The surface this antibody fragment covered on its target, a CoA-binding protein from a Spirochaetota bacterium, combined one face of a helix, a short strand with exposed backbone, and neighbouring loops rich in charged side chains. All structures and binding effects described here were inferred by computation, and none was observed in an experiment.

The target sequence: MENLIRDYLIGKTFAVVGASRNPSKFGYQVFRNLLMRGKTVYPINPNIDEIDGIKVYKSIIEIPEVPFGAHFIVPPTVTEKVLEDVIKKGINYVWMQPGSESKRAIELCKNNGINVIYNRCILQIPV

The starting Fv: VH: EVQLQQSGAELVKPGASVKLSCTASGFTQPNAAMHWVKQRPEQGLEWIGRIFPSDGETKYDPKFQGKATITADTSSNTAYLQLSSLTSEDTAVYYCAREELSMYWGQGTTLTVSS VL: DIVLTQSQKFMSTSVGDRVSVTCKASQNVEYAVAWYQQKPGQSPKALIYSTIFRASGVPDRFTGSGSGTDFTLTISNVQSEDLAEYFCQQSYSYPWTFGGGTKLEIK

Here is the predicted structure of the unmutated complex.
């Protein structure tokens, strides 16, 4: 797990599924954390147009490149649905924040050759 | 860090048009909006509008629709503000701004409309 | 349009004091308020975003608070270089709008 986390954090481009405008929500805090790490961040949320001047995309498919990784801060059933788009897009790294994972979501990543991180919070790792 | 370099001061006659430019560098968010803001001494700061350079989508304050046109050229990382049918009310300092963690501002471009 | 009112246009204080600049929105803007500092002859500079977060390089003596319609920028241990005009700005809905500004004088 530690080698996989290191490899993930070396990546430069990320989708953030469940990004939020509300600063008390983990979706906002993870979005800001990746920005503070110097990453290019594509926030995904079907219900908002922008966060802090950064364009929000309705889906991973709409991102104009293939991100290195996808970070999930959504309920497990949403994770499972959005993983179909991760596979179609060709994203090879996934991080499911605590509460976003399920056995089915993890299995889907492994069966499609996607490197998956779960049961770890990026906010606990120094920037 | 984000840096915004604006074009130089302009002195123009009423009724003409002008196109101001703002070139961005040092950003890691290609999907950030470029904003334009007007400042006059007694009227403060007025948001004109913004463009997402990634897809060209714009939003304007209704007060500036028909007056202002915002465009962008992704190959040069440059946003433009075109102002038409200039009057003395258009005399101001115009700023571009781009958000990445916080808002970064250009140095401003002074536009003077005088007969 | 959402109107942001900074009820005090001018404030005067001394080095070492604590001062609070207020901003009232005409409707709920949740946490979508930023604060900017503009020194004479300069461009605006970001101080606070999303009500409470300091922009990079901003000293901890600048703090933001509030939510909904009432917002405050607090400057503790005021320094002579804090001579500036301070603006709030909302990004909750288009068009984005600014407060009228508060000029801080240091004695």
């Amino acid at each position: 797990m530690e080698n996989l986390i290191r490899d993930y954090l070396i990546g430069k481009t990320f989708a953030v599924v469940g990004a939020s405008r509300n600063p008390s929500k983990f979706g906002y805090q993870v979005f800001r954390n990746l920005l503070m790490r110097g990453k290019t961040v594509y926030p995904i949320n079907p219900n908002i147009d922008e966060i802090d001047g950064i364009k929000v995309y309705k889906s991973i498919i709409e991102i104009p490149e293939v991100p290195f990784g996808a970070h999930f801060i959504v309920p497990p059933t949403v994770t499972e649905k959005v993983l179909e788009d991760v596979i179609k897009k060709g994203i090879n790294y996934v991080w499911m924040q605590p509460g976003s994972e399920s056995k089915r979501a993890i299995e889907l990543c492994k069966n499609n050759g996607i490197n998956v991180i779960y049961n770890r919070c990026i906010l606990q790792i120094p920037v | 860090e984000v840096q915004l370099q604006q074009s130089g001061a302009e002195l123009v006659k009423p009724g003409a048009s002008v196109k101001l430019s703002c070139t961005a560098s040092g950003f890691t968010q290609p999907n950030a909006a470029m904003h334009w803001v007007k400042q006059r001494p007694e009227q403060g700061l007025e948001w004109i509008g913004r463009i997402f350079p990634s897809d060209g989508e714009t939003k304007y304050d209704p007060k500036f629709q028909g007056k202002a046109t915002i465009t962008a050229d992704t190959s040069s990382n440059t946003a433009y503000l075109q102002l038409s049918s200039l009057t003395s009310e258009d005399t101001a300092v115009y700023y571009c701004a781009r958000e990445e963690l916080s808002m970064y501002w250009g140095q401003g471009t002074t536009l003077t409309v005088s007969s | 349009d959402i109107v942001l009112t900074q009820s005090q246009k001018f404030m005067s204080t001394s080095v070492g004091d604590r001062v609070s600049v207020t901003c009232k929105a005409s409707q709920n803007v949740e946490y979508a308020v930023a604060w900017y500092q503009q020194k004479p002859g300069q461009s605006p500079k970001a101080l606070i975003y999303s009500t409470i977060f300091r922009a990079s390089g901003v000293p901890d003596r600048f703090t933001g608070s509030g939510s909904g319609t009432d917002f405050t920028l607090t400057i503790s241990n005021v320094q002579s270089e804090d001579l500036a005009e301070y603006f709030c700005q909302q990004s909750y809905s288009y068009p984005w709008t600014f407060g009228g500004g508060t000029k801080l004088e240091i004695k």

Binder residues carry H: for the heavy chain or L: for the light chain, and target residues have no prefix. Numbering runs sequentially along each chain and follows no antibody scheme.

In the starting model, CDR-H1 hydrogen-bonded to the target's backbone around Val41 and Lys55, while CDR-H2 offered acidic side chains to Lys55. CDR-H3 reached the helix at Arg32, Leu35 and Met36, and the light chain met Arg21, Pro23, Tyr28, Glu50 and Asp52. This design served as the first lead.

For the H:Leu101Tyr mutant, binding to the target probably stayed about the same. The CDR-H3 leucine had rested against Arg32, Leu35 and Met36. Tyrosine kept the hydrophobic contacts with Leu35 and Met36 and the backbone hydrogen bond to Arg32, but no longer packed against that arginine. Arg32 also traded a hydrogen bond with L:Tyr49 for a salt bridge with H:Glu99. Gains and losses may have cancelled, and leucine stayed.

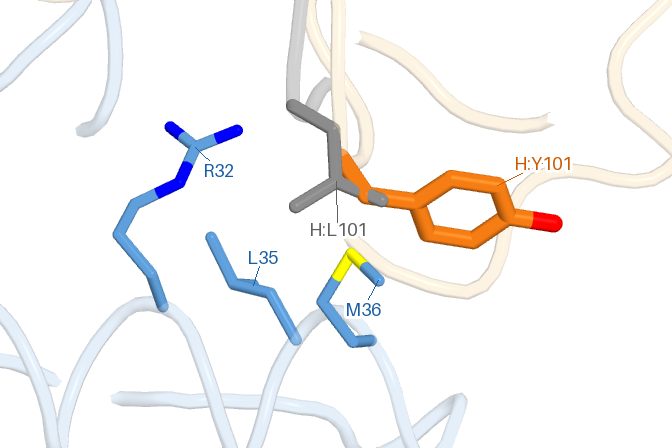
H:Leu101Tyr beside Arg32, Leu35 and Met36, with the old side chain in gray, the new one in orange and the target's residues in blue. Only one of the repeated predictions is pictured each time, with dashes for its possible hydrogen bonds; the discussion ignores those that don't recur across predictions.

If H:Glu57Ala were made, the prediction ran, binding would be greatly improved. This CDR-H2 glutamate had formed a salt bridge with Lys55, and alanine made no lasting contact at all. Elsewhere, though, H:Arg50 paired with the target's Glu50, H:Phe52 settled against Ile54, and L:Tyr94 packed against Glu50. With H:Asp55 already serving Lys55, the glutamate may have been redundant, and removing its charge may have eased the approach to the target's acidic loop. This mutant became the current lead.

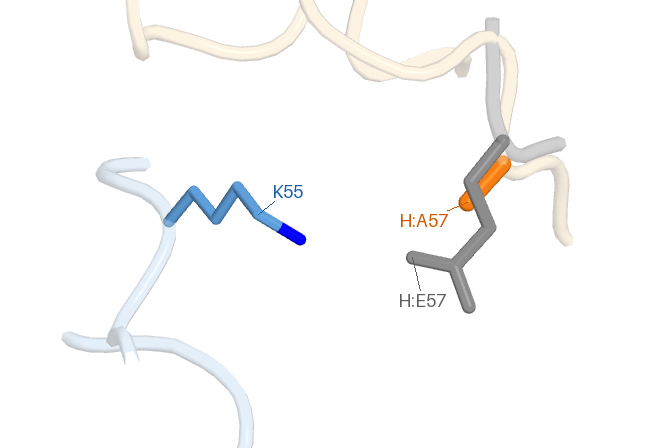
H:Glu57Ala with the target's Lys55.

Following H:Phe52Met, predicted binding was reduced. The phenylalanine in CDR-H2 had lain across Glu50, Ile54 and Lys55. Methionine reached the charged residues but missed Ile54, and H:Asn31 lost its contact with Tyr42. A broad, rigid ring probably covered this loop better than a narrow, flexible chain could, and the lead kept it.

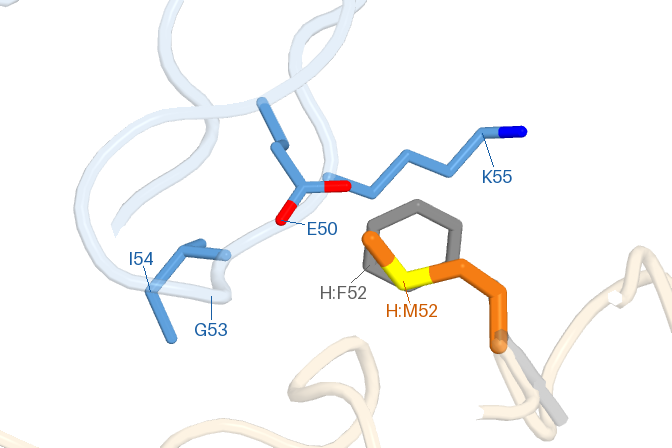
H:Phe52Met among Glu50, Gly53, Ile54 and Lys55.

The mutant combining H:Thr28Asn and H:Arg50Gln was thought to be far less able to bind than the current lead. Position 28, in CDR-H1, kept its backbone hydrogen bond to Thr40. In CDR-H2, the neutral glutamine gave up arginine's salt bridge with Glu50 and found no replacement. The binder shifted on the target, H:Phe52 slipped off Glu50 and Ile54, and L:Tyr94 stopped packing against Glu50. The lost charge was a plausible cause, but the mutations were never separated, and both were dropped.

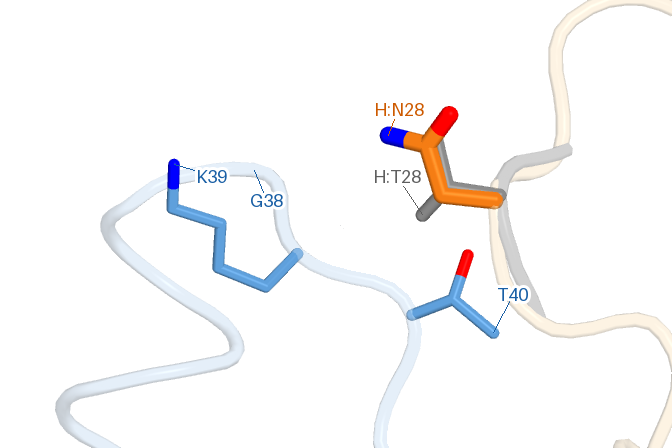
H:Thr28Asn near Gly38, Lys39 and Thr40.

Carrying H:Asp55Gly and L:Tyr92Trp, the Fv was predicted to be a weaker binder than the current lead. Glycine erased the aspartate's packing and salt bridge with Lys55. In CDR-L3, where tyrosine had made no stable contact in this lead, tryptophan lay against Arg21 and hydrogen-bonded to it through the backbone. That gain may have been too small to pay for leaving Lys55 without an acidic partner. Neither mutation was kept.

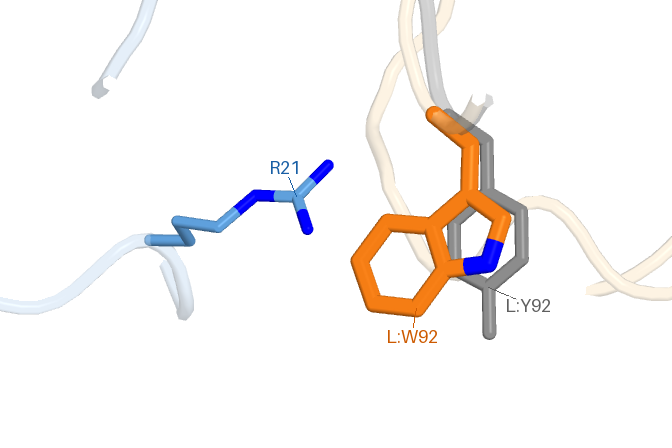
L:Tyr92Trp with the target's Arg21.

If I had to sum up the prediction for H:Leu101Phe in a word, it'd be worse. Like leucine, phenylalanine touched Leu35 and Met36 and kept the backbone bond to Arg32. As with tyrosine earlier, Arg32 exchanged L:Tyr49 for H:Glu99. The contacts did not explain why this ring fared poorly when tyrosine had been tolerated, though the two were tried on different leads. Leucine remained.

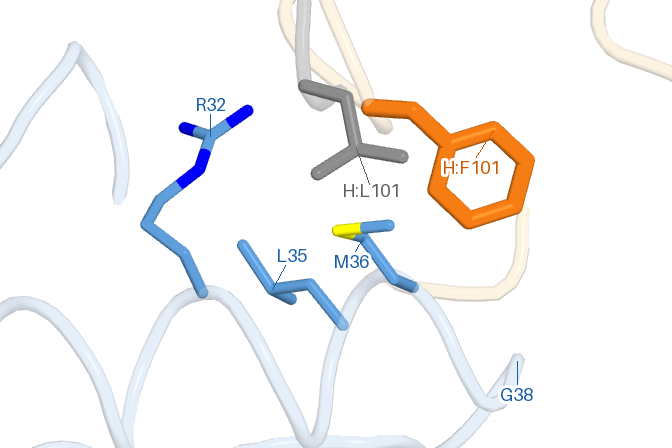
H:Leu101Phe alongside Arg32, Leu35, Met36 and Gly38.

For the mutant with H:Thr28Ala and H:Asn31Gln, binding probably deteriorated sharply. Alanine preserved the backbone bond to Thr40. Glutamine preserved asparagine's bonds to the backbone of Val41 and Lys55 and its packing on Tyr42 and Tyr57, and added contact with Ile54 and Lys55. Nothing in those contacts accounted for the drop. The longer side chain may have strained CDR-H1, or the threonine may have supported the loop's shape. Both mutations were discarded.

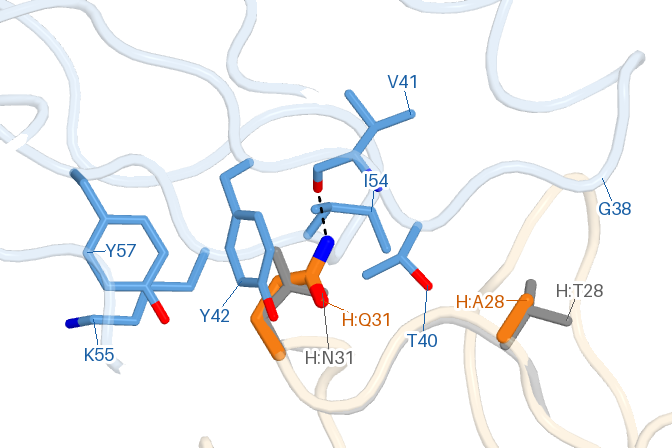
H:Asn31Gln and H:Thr28Ala with Thr40, Val41, Tyr42, Ile54, Lys55 and Tyr57.

With H:Ala32Phe in place, modelled binding was severely compromised. Alanine had only grazed Gly53 and Ile54, and the much larger ring did no more than brush Gly53. Its neighbours in CDR-H1 suffered: H:Gln29 lost its hydrogen bond to the Lys39 backbone, and H:Asn31 came away from Tyr42 and Tyr57. Despite some gains elsewhere, the bulk seemed to disturb a closely fitted loop, so alanine stayed.

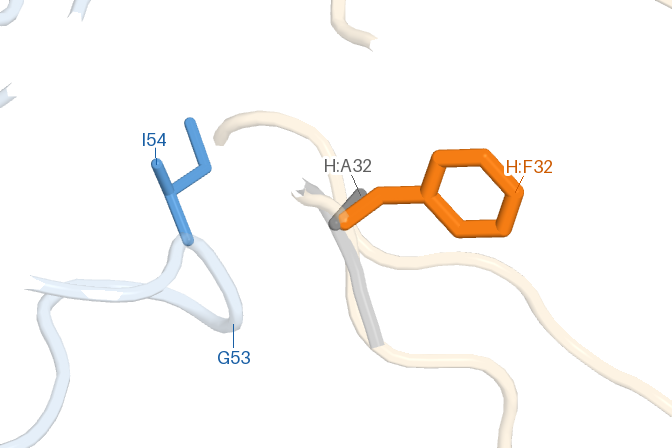
H:Ala32Phe next to Gly53 and Ile54.

Following H:Leu101Ile and L:Ser50Tyr together, binding was expected to weaken. Isoleucine reproduced leucine's contacts with the helix. In CDR-L2, serine had hydrogen-bonded to Tyr28, whereas tyrosine packed against Tyr28 and Pro23 and bonded to the Arg21 backbone. The richer contacts left the decline unexplained. Either isoleucine's branching close to the backbone or the bulky new ring could have been responsible, and neither was carried forward.

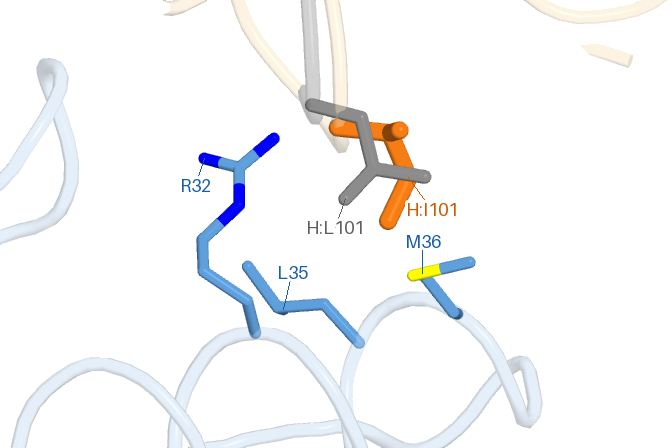
H:Leu101Ile facing Arg32, Leu35 and Met36.

The H:Glu99Gln mutation was thought to leave the binder better able to bind the target. This CDR-H3 glutamate had sat against Asp52, placing like charges together. Glutamine, similar in shape but neutral, touched both Asp52 and Gly53, and H:Leu101 now packed against Asp52 and joined it in a backbone-to-backbone hydrogen bond. Relief of repulsion probably let the loops draw closer. The gain came even though some contacts disappeared, including the salt bridge from H:Arg50 to Glu50. This mutant took over as the current lead.

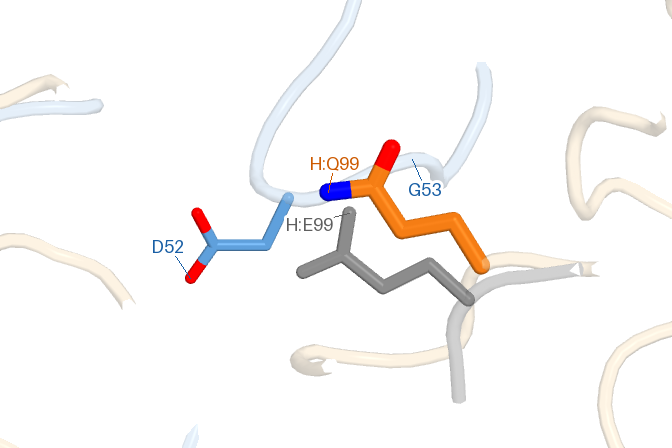
H:Glu99Gln with Asp52 and Gly53.

Carrying H:Ser54Thr and L:Tyr94Lys, the Fv was predicted to bind much like the current lead. The CDR-H2 serine had only skimmed Lys55 and Tyr57, and threonine made no consistent contact. In CDR-L3, lysine turned tyrosine's hydrogen bond with Glu50 into a salt bridge, and H:Arg50 paired with Glu50 again. However, H:Asn31 lost its bonds to Val41 and Lys55 and its packing on Tyr42. Better charge pairing may have been offset by a looser CDR-H1, and the lead was unchanged.

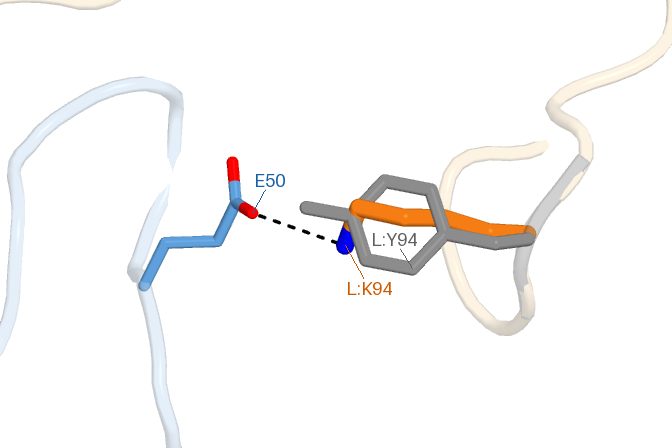
L:Tyr94Lys with the target's Glu50.

In short, the prediction for H:Asp55Asn combined with H:Gln99Gly was much worse. Asparagine could not maintain the salt bridge and made only glancing contact with Lys55. Glycine removed the side chain that had packed against Asp52 and Gly53, probably leaving a gap and a floppier CDR-H3. L:Ser91 also lost its backbone bond to Arg21. The blame could not be divided between the mutations, and both were rejected.

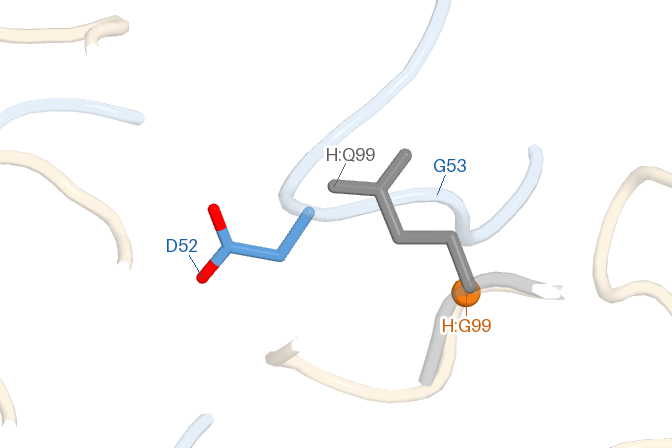
H:Gln99Gly near Asp52 and Gly53.

For the mutant with L:Ser50Lys and L:Trp96Tyr, binding probably improved. In this lead the serine had hydrogen-bonded to Asp52. Lysine formed a salt bridge there, packed against Pro23 and Tyr28, and bonded to the Arg21 backbone, a good use of a long hydrocarbon stem with a charged tip. In CDR-L3, tryptophan had scarcely reached Glu50, while tyrosine's hydroxyl could hydrogen-bond to it, taking over from L:Tyr94. Either mutation could have supplied the benefit, and both entered the new lead.

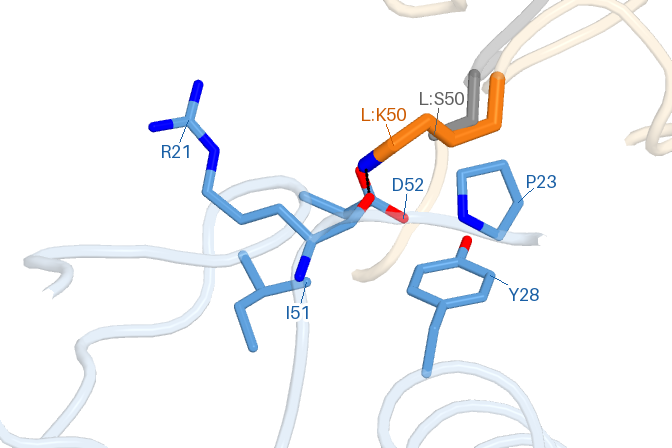
L:Ser50Lys amid Arg21, Pro23, Tyr28, Ile51 and Asp52.

If L:Tyr31His were made, binding would probably be little affected. The CDR-L1 tyrosine had leaned on Asn22 and Pro23, and the smaller histidine kept only Pro23. A ring against the proline appeared to be enough, with Asn22 contributing little. The lead retained tyrosine.

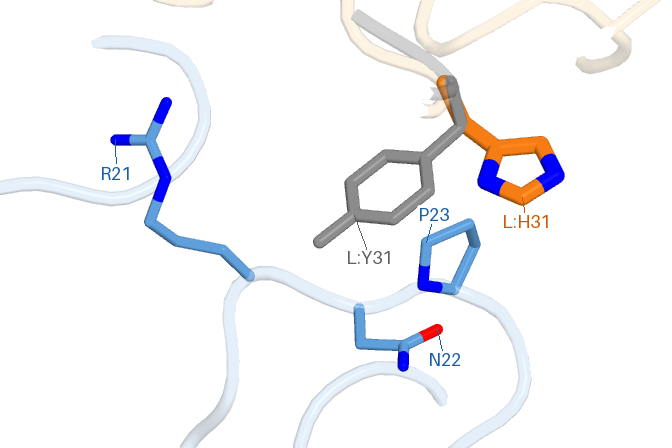
L:Tyr31His beside Arg21, Asn22 and Pro23.

Following L:Tyr92Arg, computed binding was essentially unaltered. Both side chains lay at the very fringe of Arg21. A positive charge near another arginine might have been costly, but this position was probably too loosely engaged for it to matter. The mutation was not adopted.

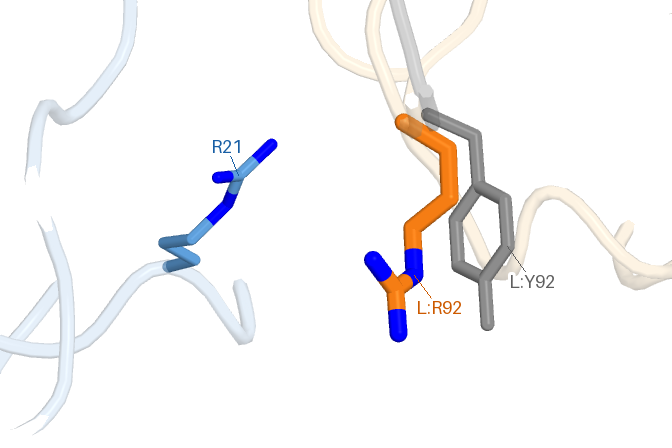
L:Tyr92Arg near the target's Arg21.

The L:Lys50Tyr mutant was thought to be less able to bind than the current lead. Tyrosine kept the bond to the Arg21 backbone and packed against Arg21, Pro23 and Asp52, but it lost the salt bridge with Asp52 and the contact with Tyr28. Since this mutation came alone, it suggested that a positive charge suited the site better than an aromatic ring, consistent with the earlier mutant that had tyrosine here. Lysine stayed.

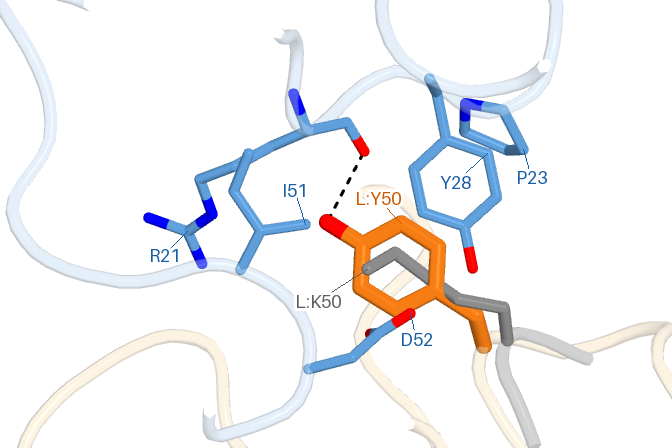
L:Lys50Tyr with Arg21, Pro23, Tyr28, Ile51 and Asp52.

The best design overall carried H:Glu57Ala, H:Glu99Gln, L:Ser50Lys and L:Trp96Tyr. It was predicted to bind far better than the starting Fv, with a confidently modelled interface.

Its sequence: VH: EVQLQQSGAELVKPGASVKLSCTASGFTQPNAAMHWVKQRPEQGLEWIGRIFPSDGATKYDPKFQGKATITADTSSNTAYLQLSSLTSEDTAVYYCARQELSMYWGQGTTLTVSS VL: DIVLTQSQKFMSTSVGDRVSVTCKASQNVEYAVAWYQQKPGQSPKALIYKTIFRASGVPDRFTGSGSGTDFTLTISNVQSEDLAEYFCQQSYSYPYTFGGGTKLEIK

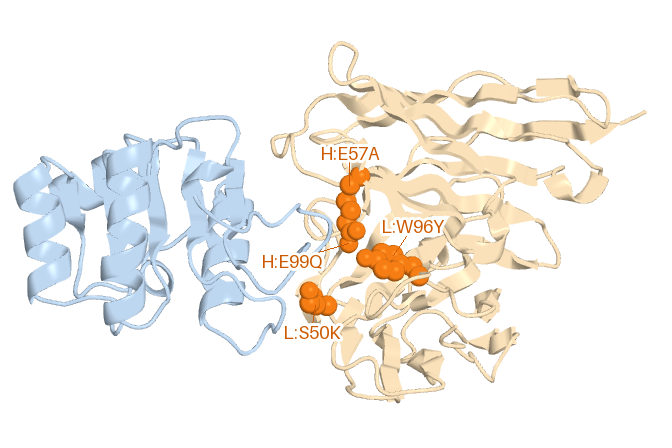
The whole final complex, with the target in pale blue, the binder in pale orange and the side chains that differ from the start as orange spheres.

For this target, the predictions favored careful placement of charge around the loop from Glu50 to Lys55. Asp52 was best met by a neutral glutamine at H:99 and a lysine at L:50. Lys55 appeared to want aspartate at H:55, since both mutants lacking it declined, although each carried another mutation. Alanine was strongly preferred to a further acid at H:57. Glu50 took a hydrogen bond from L:Tyr96, and H:Arg50 seemed worth keeping even though its salt bridge came and went.

The rest of the modelled interface depended on fit. H:Thr28, H:Gln29, H:Asn31 and H:Ala33 held the target along Lys39 to Val41 and at Gly53 and Lys55, largely through its backbone, and H:32 needed to stay small. An aromatic ring at H:52 covered Ile54, and nothing tried at H:101 bettered leucine against the helix. L:31 and L:92 were more forgiving. The predictions argued against an acid facing Asp52, added bulk in the middle of CDR-H1 and tyrosine at L:50, and against assuming that more contacts would mean tighter binding.